Side-chain changes in a minibinder directed at a TetR family transcriptional regulator

The starting design was a 90-residue helical minibinder that laid its first two helices against a largely helical surface of a TetR family transcriptional regulator. Nothing was measured in the laboratory; all structures and binding effects were computational predictions.

Target sequence: MLATDPGASIASIAAEAGVDRRTVYRRFASRDELLAAIYEARLTAIEAAIEDARLREAPVAVALHRYVENIITVNRTWPVDLTRMLTDDAVRRRRDTSVQEVDRFLRRATDEGLLRHDQPEGWASALLPQLMHLVSRRLPELSPGQAADVVVDTLLRGLGVS

Starting design: GSSREFREAVLAMVADLFSFFLDIREEIKEAGSPPAAEVVLRFIKEFRAEVIEELREESPEDPEFIQEIEDQFSAMQEEAEELVEEVASQ

Co-folded model of the target and the binder:
């Protein structure tokens, strides 16, 4: 019922019951509000993790490893990705700003020779989040530093023998 | 007093939130995350205050109903406080 048009459904319930619309609206929104509170705290943690990595100031190899280690820590601290809760334009812009900052960093790492140029456009930007998610979930026995070692090694050297 | 339909809608809302909180609680216990537990506790306390303030404005003549809702939130808050303590001890 709520999945098709929750706003219209809430208005109909309030009108039929003779109840204050604000109270009924909170009934249907309370789950979303709780999830939003968790998501906003996670987003703040991501922003702090990016700031700590010094993506613009540190040498690219150091910044990459710090960023990965910090994000793995965030992934393990906060519940699963709740991106469907991005209904607030300001929150969405904050997330997009962080994504853009990391994308610029990965381009710098490529330009400076840490990452190879002979990859499809945007491949590192697509691959890195998946590796961090995988390690966070599948290798819980590794410390964040050890997990970051695995992710960075995979990204920089691959799995093949050279 | 407040109408039967209004009281039933508010009670259903609190029960739905409580049920959902219990699901989130299990995820937070599994993660062992003190920060996530603290966010949930803060949310419950703030939401409780908002709902009770609204009920006092809309149904001042029904203090027994308001107390019933307050008791439900108190039980939920106690569970959230216990969650914070449990994950802090892990």
């Amino acid at each position: 019922m709520l999945a098709t048009d929750p706003g219209a459904s809430i208005a109909s319930i309030a009108a039929e019951a003779g109840v204050d619309r604000r109270t009924v609206y909170r009934r249907f929104a309370s789950r979303d509000e709780l999830l939003a509170a968790i998501y906003e705290a996670r987003l703040t943690a991501i922003e702090a993790a990016i700031e700590d990595a010094r993506l613009r100031e540190a040498p690219v190899a150091v910044a990459l490893h710090r960023y990965v280690e910090n994000i793995i820590t965030v992934n393990r601290t906060w519940p699963v990705d709740l991106t469907r809760m991005l209904t607030d334009d300001a929150v969405r812009r904050r997330r997009d700003t962080s994504v853009q900052e990391v994308d610029r960093f990965l381009r710098r790492a490529t330009d400076e020779g840490l990452l190879r140029h002979d990859q499809p456009e945007g491949w590192a930007s697509a691959l890195l989040p998946q590796l961090m998610h995988l390690v966070s979930r599948r290798l819980p026995e590794l410390s964040p530093g050890q997990a970051a070692d695995v992710v960075v090694d995979t990204l920089l050297r691959g799995l093949g023998v050279s | 007093g407040s109408s039967r339909e209004f009281r039933e809608a508010v009670l259903a809302m609190v029960a739905d939130l409580f049920s959902f909180f219990l699901d989130i609680r299990e995820e937070i216990k599994e993660a062992g995350s003190p920060p996530a537990a603290e966010v949930v506790l803060r949310f419950i306390k703030e939401f409780r205050a908002e709902v009770i303030e609204e009920l006092r404005e809309e149904s001042p003549e029904d203090p027994e109903f308001i107390q019933e809702i307050e008791d439900q939130f108190s039980a939920m808050q106690e569970e959230a406080e216990e969650l914070v303590e449990e994950v802090a001890s892990q």

On binder helix 1, Phe6, Met13, Leu17 and Phe20 followed the target from Val19 to Leu35. On helix 2, Pro35, Ala36 and Val39 gathered around target Trp78, while Phe43 and Phe47 covered target Ser30, Glu33 and Leu34. Each step changed the reference, meaning the best binder so far, and was compared with it.

Step 1 was p.Glu5Asp + p.Asp16Lys + p.Glu50Tyr. Glu5 had rested against target Ala17, while Asp16 and Glu50 formed salt bridges with target Arg31 and Arg26, respectively. If tested, the variant was expected to come out behind the reference. It could not be placed reliably on the target and was dropped. Removing acidic partners from an arginine-rich surface was a plausible cause, although the changes were not separated.

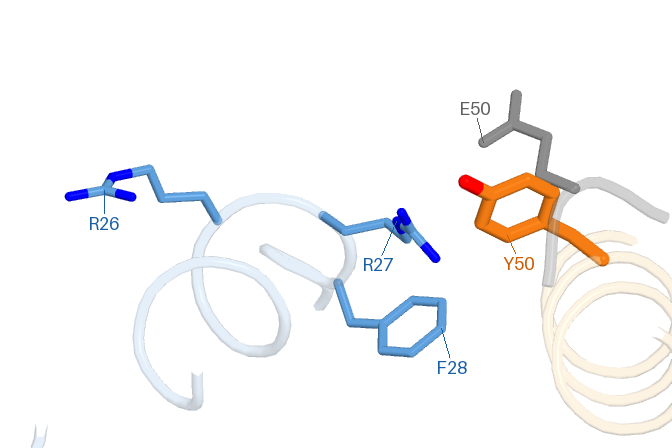
Binder change p.Glu50Tyr beside target Arg26, Arg27 and Phe28, with the old side chain gray, the new one orange and target residues blue. Throughout, dashed lines are the polar contacts of just the one model drawn; a bond that most other predictions lack is treated as absent in the text.

Step 2 was p.Ala12Glu + p.Phe47Tyr. Ala12 had grazed target Arg27, and Phe47 lay against target Ser30. The computed comparison placed the pair above the reference, and both were kept. Glu12 made no lasting contact, and Tyr47 stayed on Ser30. An extra acid near the target's arginines or a hydroxyl beside a polar surface may have helped, but the contacts did not explain the gain.

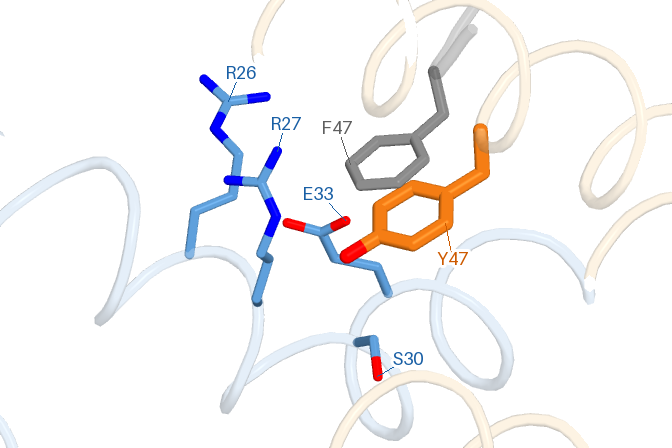
Binder change p.Phe47Tyr with target Arg26, Arg27, Ser30 and Glu33.

Step 3, p.Phe43His, replaced a ring that sat against target Glu33 and Leu34. The variant's predicted affinity decreased sharply. No dependable bound arrangement emerged, and Phe43 was retained. Histidine is smaller and more polar than phenylalanine, so it probably made a poor cover for the hydrophobic side chain of Leu34.

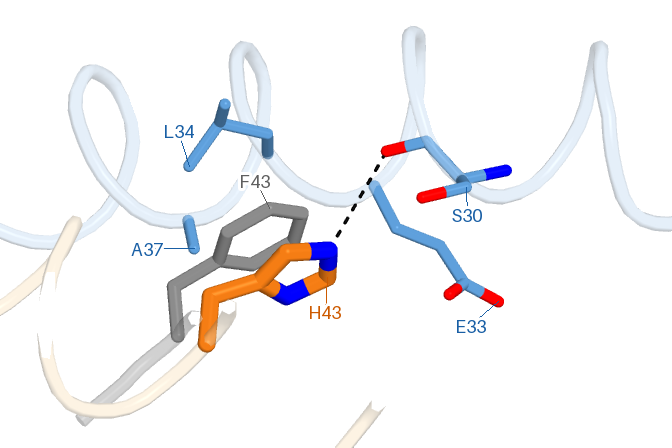
Binder change p.Phe43His with target Ser30, Glu33, Leu34 and Ala37.

Step 4 was p.Glu5Gln + p.Phe43Tyr. Glu5 had no stable partner in this reference, and Phe43 lay on target Glu33 and Leu34. The combination was predicted to impair binding and was set aside. Gln5 met target Ala17, while Tyr43 kept the old packing, extended it to target Ser30, and hydrogen-bonded to Glu33 and the Ser30 backbone. Elsewhere, binder Val10 and Met13 gained contacts around target Thr23, but binder Leu17 left Ser30. That shift may have offset the new hydrogen bonds, though neither change could be blamed alone.

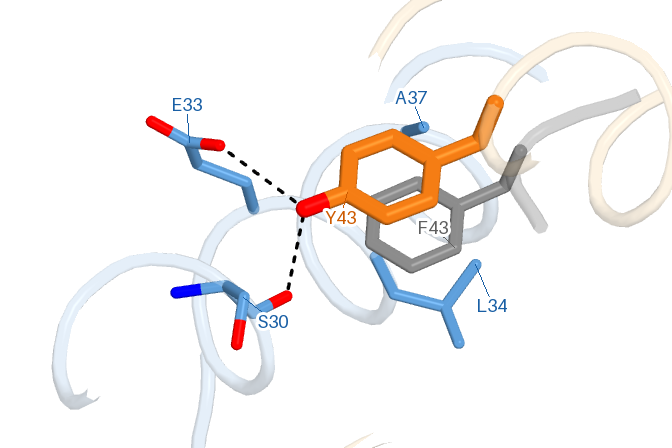
Binder change p.Phe43Tyr with target Ser30, Glu33, Leu34 and Ala37.

Step 5, p.Val10Leu, enlarged a helix 1 residue that had no consistent contact with the target. After the change, the binder showed a computed loss in affinity, so valine stayed. Leu10 found no steady partner either, leaving the loss unexplained by the contacts.

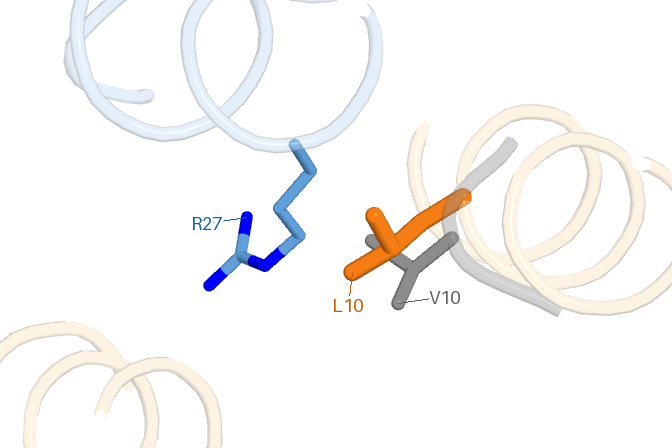
Binder change p.Val10Leu with target Arg27.

Step 6, p.Glu5Pro, altered a residue near the start of helix 1 that had no regular target partner. The variant was predicted to engage the target about as strongly as the reference, which was left in place. Pro5 brushed target Ile13. Binder Val10 reached target Phe28, and binder Glu54 gained contact with target Arg27 as binder Met13 lost it. Proline is often tolerated in the first turn of a helix, which may explain the neutral result.

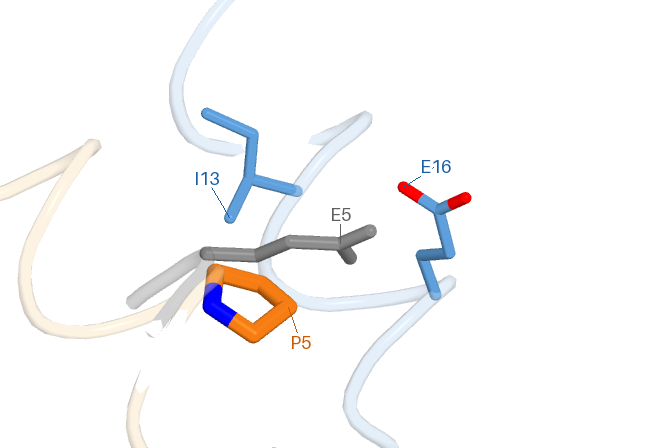
Binder change p.Glu5Pro with target Ile13 and Glu16.

Step 7 was p.Asp16Ile + p.Ala31Gly. Asp16 now made only glancing contact with target Arg31, and Ala31 rested on target Pro79. In a test, this variant would be expected to fall far behind the reference. Its position on the target was uncertain, and it was discarded. Isoleucine removed a charge near arginines, while glycine removed a packing methyl group and tends to loosen helices; either could have contributed.

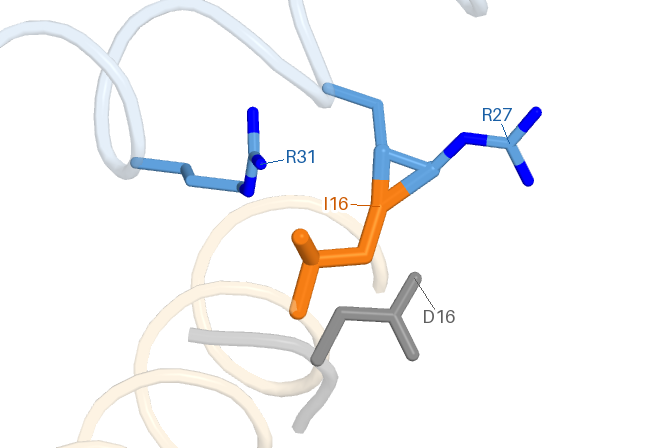
Binder change p.Asp16Ile with target Arg27 and Arg31.

Step 8 was p.Ser2His + p.Glu5Asn + p.Asp16Trp. Ser2 and Glu5 had no persistent contacts, and Asp16 just reached target Arg31. The calculation ranked the variant below the reference, and it was not kept. His2 remained unengaged, Asn5 skimmed target Ile13 and Ala17, and Trp16 leaned on target Ala3, Thr4 and Pro6. Packing against the target's possibly mobile N-terminus may have been a poor exchange for an acid near its arginines.

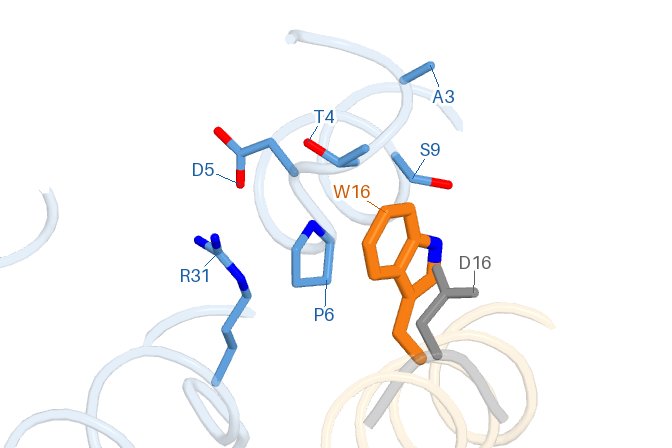
Binder change p.Asp16Trp with target Ala3, Thr4, Pro6 and Arg31.

Step 9 was p.Glu27Asp + p.Ala31Ser + p.Phe43Glu. Glu27 had lightly touched target Val80, Ala31 met target Pro79, and Phe43 covered target Glu33 and Leu34. Modelled affinity fell steeply, and the set was rejected. No credible complex was obtained. Glu43 was a likely contributor, since it removed the ring from Leu34 and would bring a negative charge beside Glu33, but its effect was not isolated.

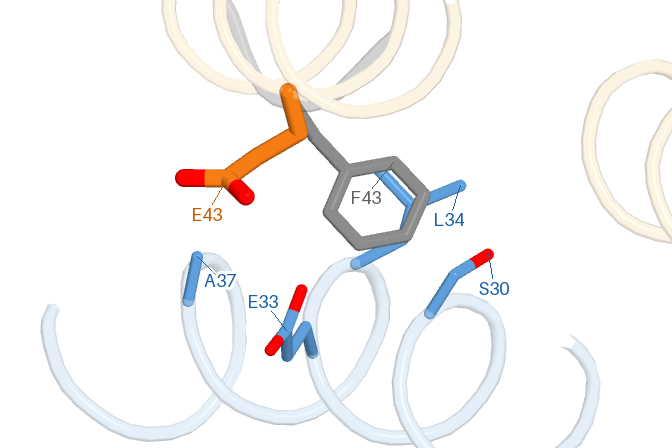
Binder change p.Phe43Glu with target Ser30, Glu33, Leu34 and Ala37.

Step 10 was p.Phe43His + p.Val51Asp. Phe43 sat on target Glu33 and Leu34, and Val51 was in marginal contact with target Arg27. The pair was computed to impair binding severely and was dropped. Again the binder had no reliable placement. Histidine alone had already caused a large predicted loss, and an acid near Arg27 evidently did not compensate.

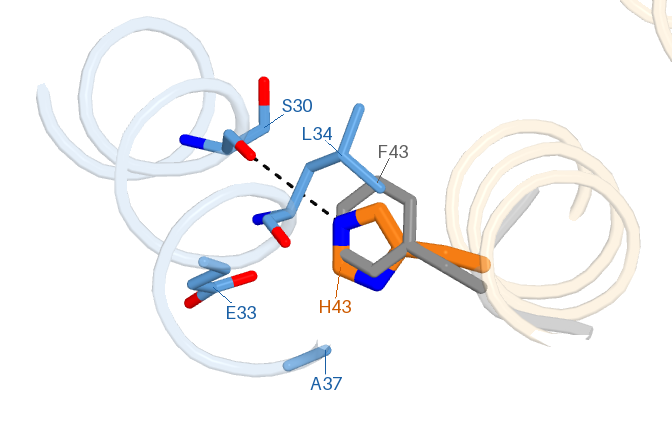
Binder change p.Phe43His with target Ser30, Glu33, Leu34 and Ala37.

Step 11, p.Val39Ser, changed a helix 2 residue nestled among target Ala37, Ile38, Ala41 and Trp78. Afterwards the binder showed a large predicted loss in affinity, and valine was retained. The bound arrangement could not be established. A small hydroxyl-bearing side chain probably left this nonpolar patch underfilled and would be costly to bury there.

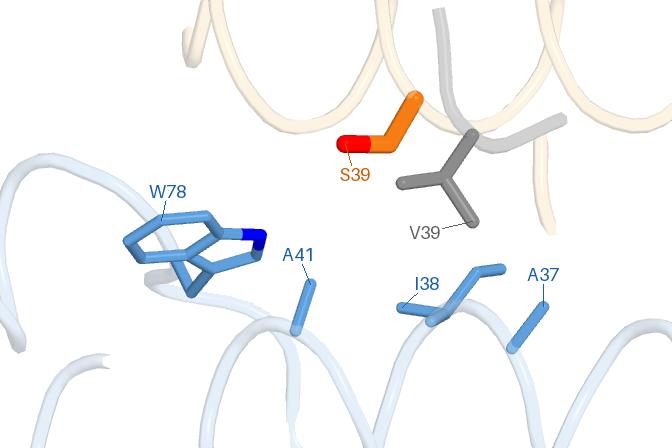
Binder change p.Val39Ser with target Ala37, Ile38, Ala41 and Trp78.

Step 12 was p.Met13Leu + p.Asp16Glu + p.Leu55Glu. Met13 lay along target Arg27, Asp16 grazed target Arg31, and Leu55 had no steady partner. The modelled variant engaged the target less strongly than the reference and was not adopted. Leu13 met target Ile10 and Phe28, Glu16 brushed target Ser9 and Phe28, and Glu55 formed a salt bridge with Arg27. The different partners suggested that helix 1 had shifted, at a cost the new bridge did not repay.

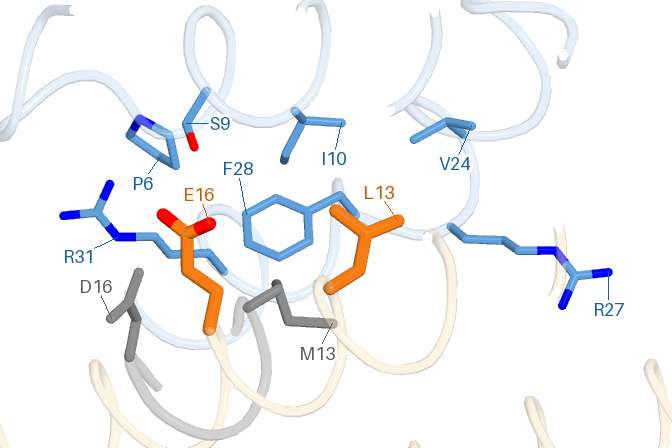
Binder changes p.Met13Leu + p.Asp16Glu with target Ser9, Ile10, Arg27, Phe28 and Arg31.

Step 13, p.Phe6Tyr, added a hydroxyl to a helix 1 ring resting on target Val19. If tested, it was expected to come out ahead of the reference, and it was carried forward. Tyr6 kept the same partner, so the contacts offered no clear reason. The hydroxyl may have suited a partly exposed edge of the interface.

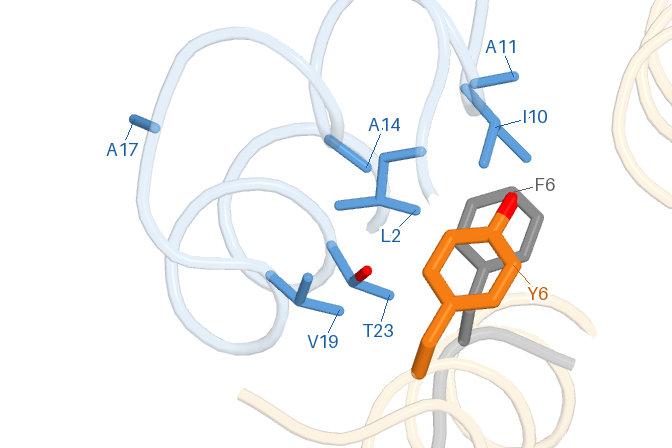
Binder change p.Phe6Tyr with target Ala14, Ala17, Val19 and Thr23.

Step 14 was p.Ala9Gly + p.Glu27Phe + p.Phe43Met. In this reference Ala9 touched target Thr23, Glu27 formed a salt bridge with target Arg84, and Phe43 remained on target Glu33 and Leu34. The prediction put the variant far below the reference, and it was discarded. No trustworthy binding geometry was found. A glycine within the helix, the lost salt bridge and the missing ring at position 43 were all possible causes.

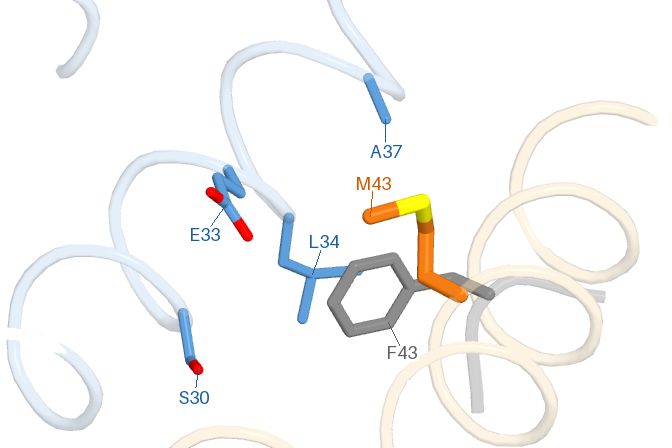
Binder change p.Phe43Met with target Ser30, Glu33, Leu34 and Ala37.

Step 15, p.Leu17Phe, replaced a helix 1 residue lying against target Ser30. The variant's predicted affinity increased, and it became the reference. Phe17 held on to Ser30 and also reached target Leu34, while binder Tyr47 gained a hydrogen bond to Ser30. The larger ring probably filled space beside Leu34 that leucine had left open.

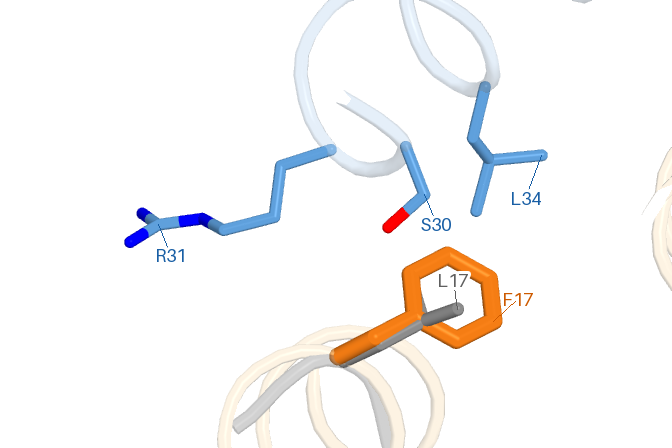
Binder change p.Leu17Phe with target Ser30, Arg31 and Leu34, the old binder superimposed on the new pose.

Step 16, p.Ala36Met, lengthened a side chain near the start of helix 2 that touched target Trp78. The change was predicted to improve binding and was kept. Met36 spread across target Ile38, Trp78, Pro79 and Val80. Binder Val10 and Ser33 gained packing against target Val24 and Thr77, respectively, while binder Val40 lost Ile38. Flexible, nonpolar methionine probably covered hydrophobic surface between the target's helix and loop that alanine could not reach.

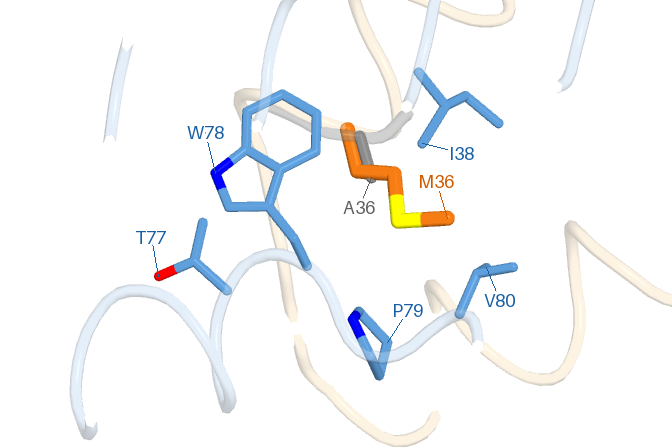
Binder change p.Ala36Met with target Ile38, Thr77, Trp78, Pro79 and Val80.

Step 17 was p.Glu27Ile + p.Phe43Tyr + p.Ala75Glu. Glu27 now only skimmed target Pro79 and Val80, Phe43 lay on target Ser30, Glu33 and Leu34, and Ala75 on helix 3 had no stable target contact. After these changes, the binder showed a computed gain in affinity, and all were retained. Ile27 kept the same light contacts, and Glu75 stayed unengaged. Tyr43 preserved the packing and added hydrogen bonds to Glu33 and the Ser30 backbone. These bonds may have helped, but they had also accompanied the loss in step 4, so the companion changes or the altered background probably mattered.

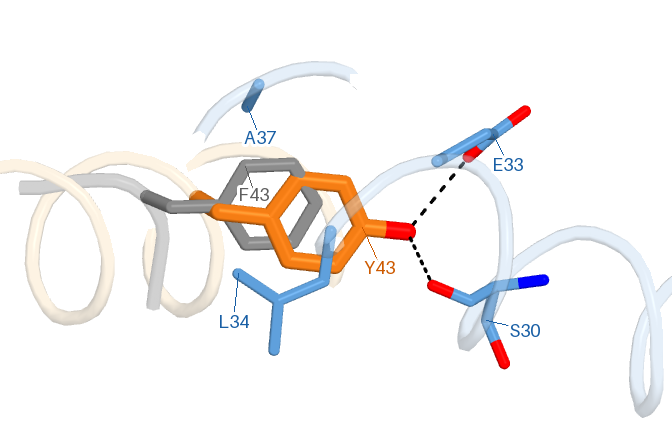
Binder change p.Phe43Tyr with target Ser30, Glu33, Leu34 and Ala37.

The best design overall came from step 17 and carried p.Phe6Tyr + p.Ala12Glu + p.Leu17Phe + p.Glu27Ile + p.Ala36Met + p.Phe43Tyr + p.Phe47Tyr + p.Ala75Glu. Its predicted binding was far better than that of the starting design, and its interface was modelled with confidence.

Final design: GSSREYREAVLEMVADFFSFFLDIREIIKEAGSPPMAEVVLRYIKEYRAEVIEELREESPEDPEFIQEIEDQFSEMQEEAEELVEEVASQ

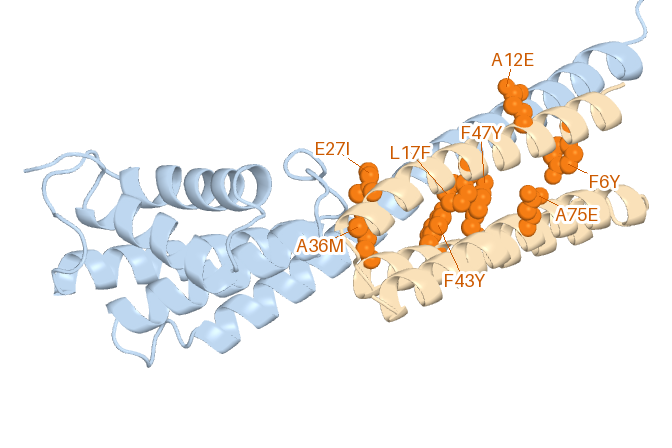
The whole final complex, with the target pale blue, the binder pale orange and side chains that differ from the start as orange spheres.

Taken together, the predictions favored a binder that covered the nonpolar surface running from target Leu34 through Ile38 to the Trp78 loop. That meant aromatic rings at binder positions 17 and 20, a long hydrophobic side chain at 36, valine at 39, and phenylalanine or, in a suitable background, tyrosine at 43. Tyr6, Phe17 and Met36 were each supported by a single change, whereas Tyr43 and Tyr47 advanced only in combinations and Phe20 was never varied. Acidic residues appeared to suit the target's basic patch, where binder Asp16 ended up paired with Arg27 and binder Glu54 with Arg22 and Arg26.

The predictions disfavored serine at binder position 39, histidine at 43 and leucine at 10. They also went against every combination that removed the ring at 43, replaced Asp16 or put glycine into helix 1. New hydrogen bonds and salt bridges did not guarantee a predicted gain, and the favored designs kept or extended the central hydrophobic packing.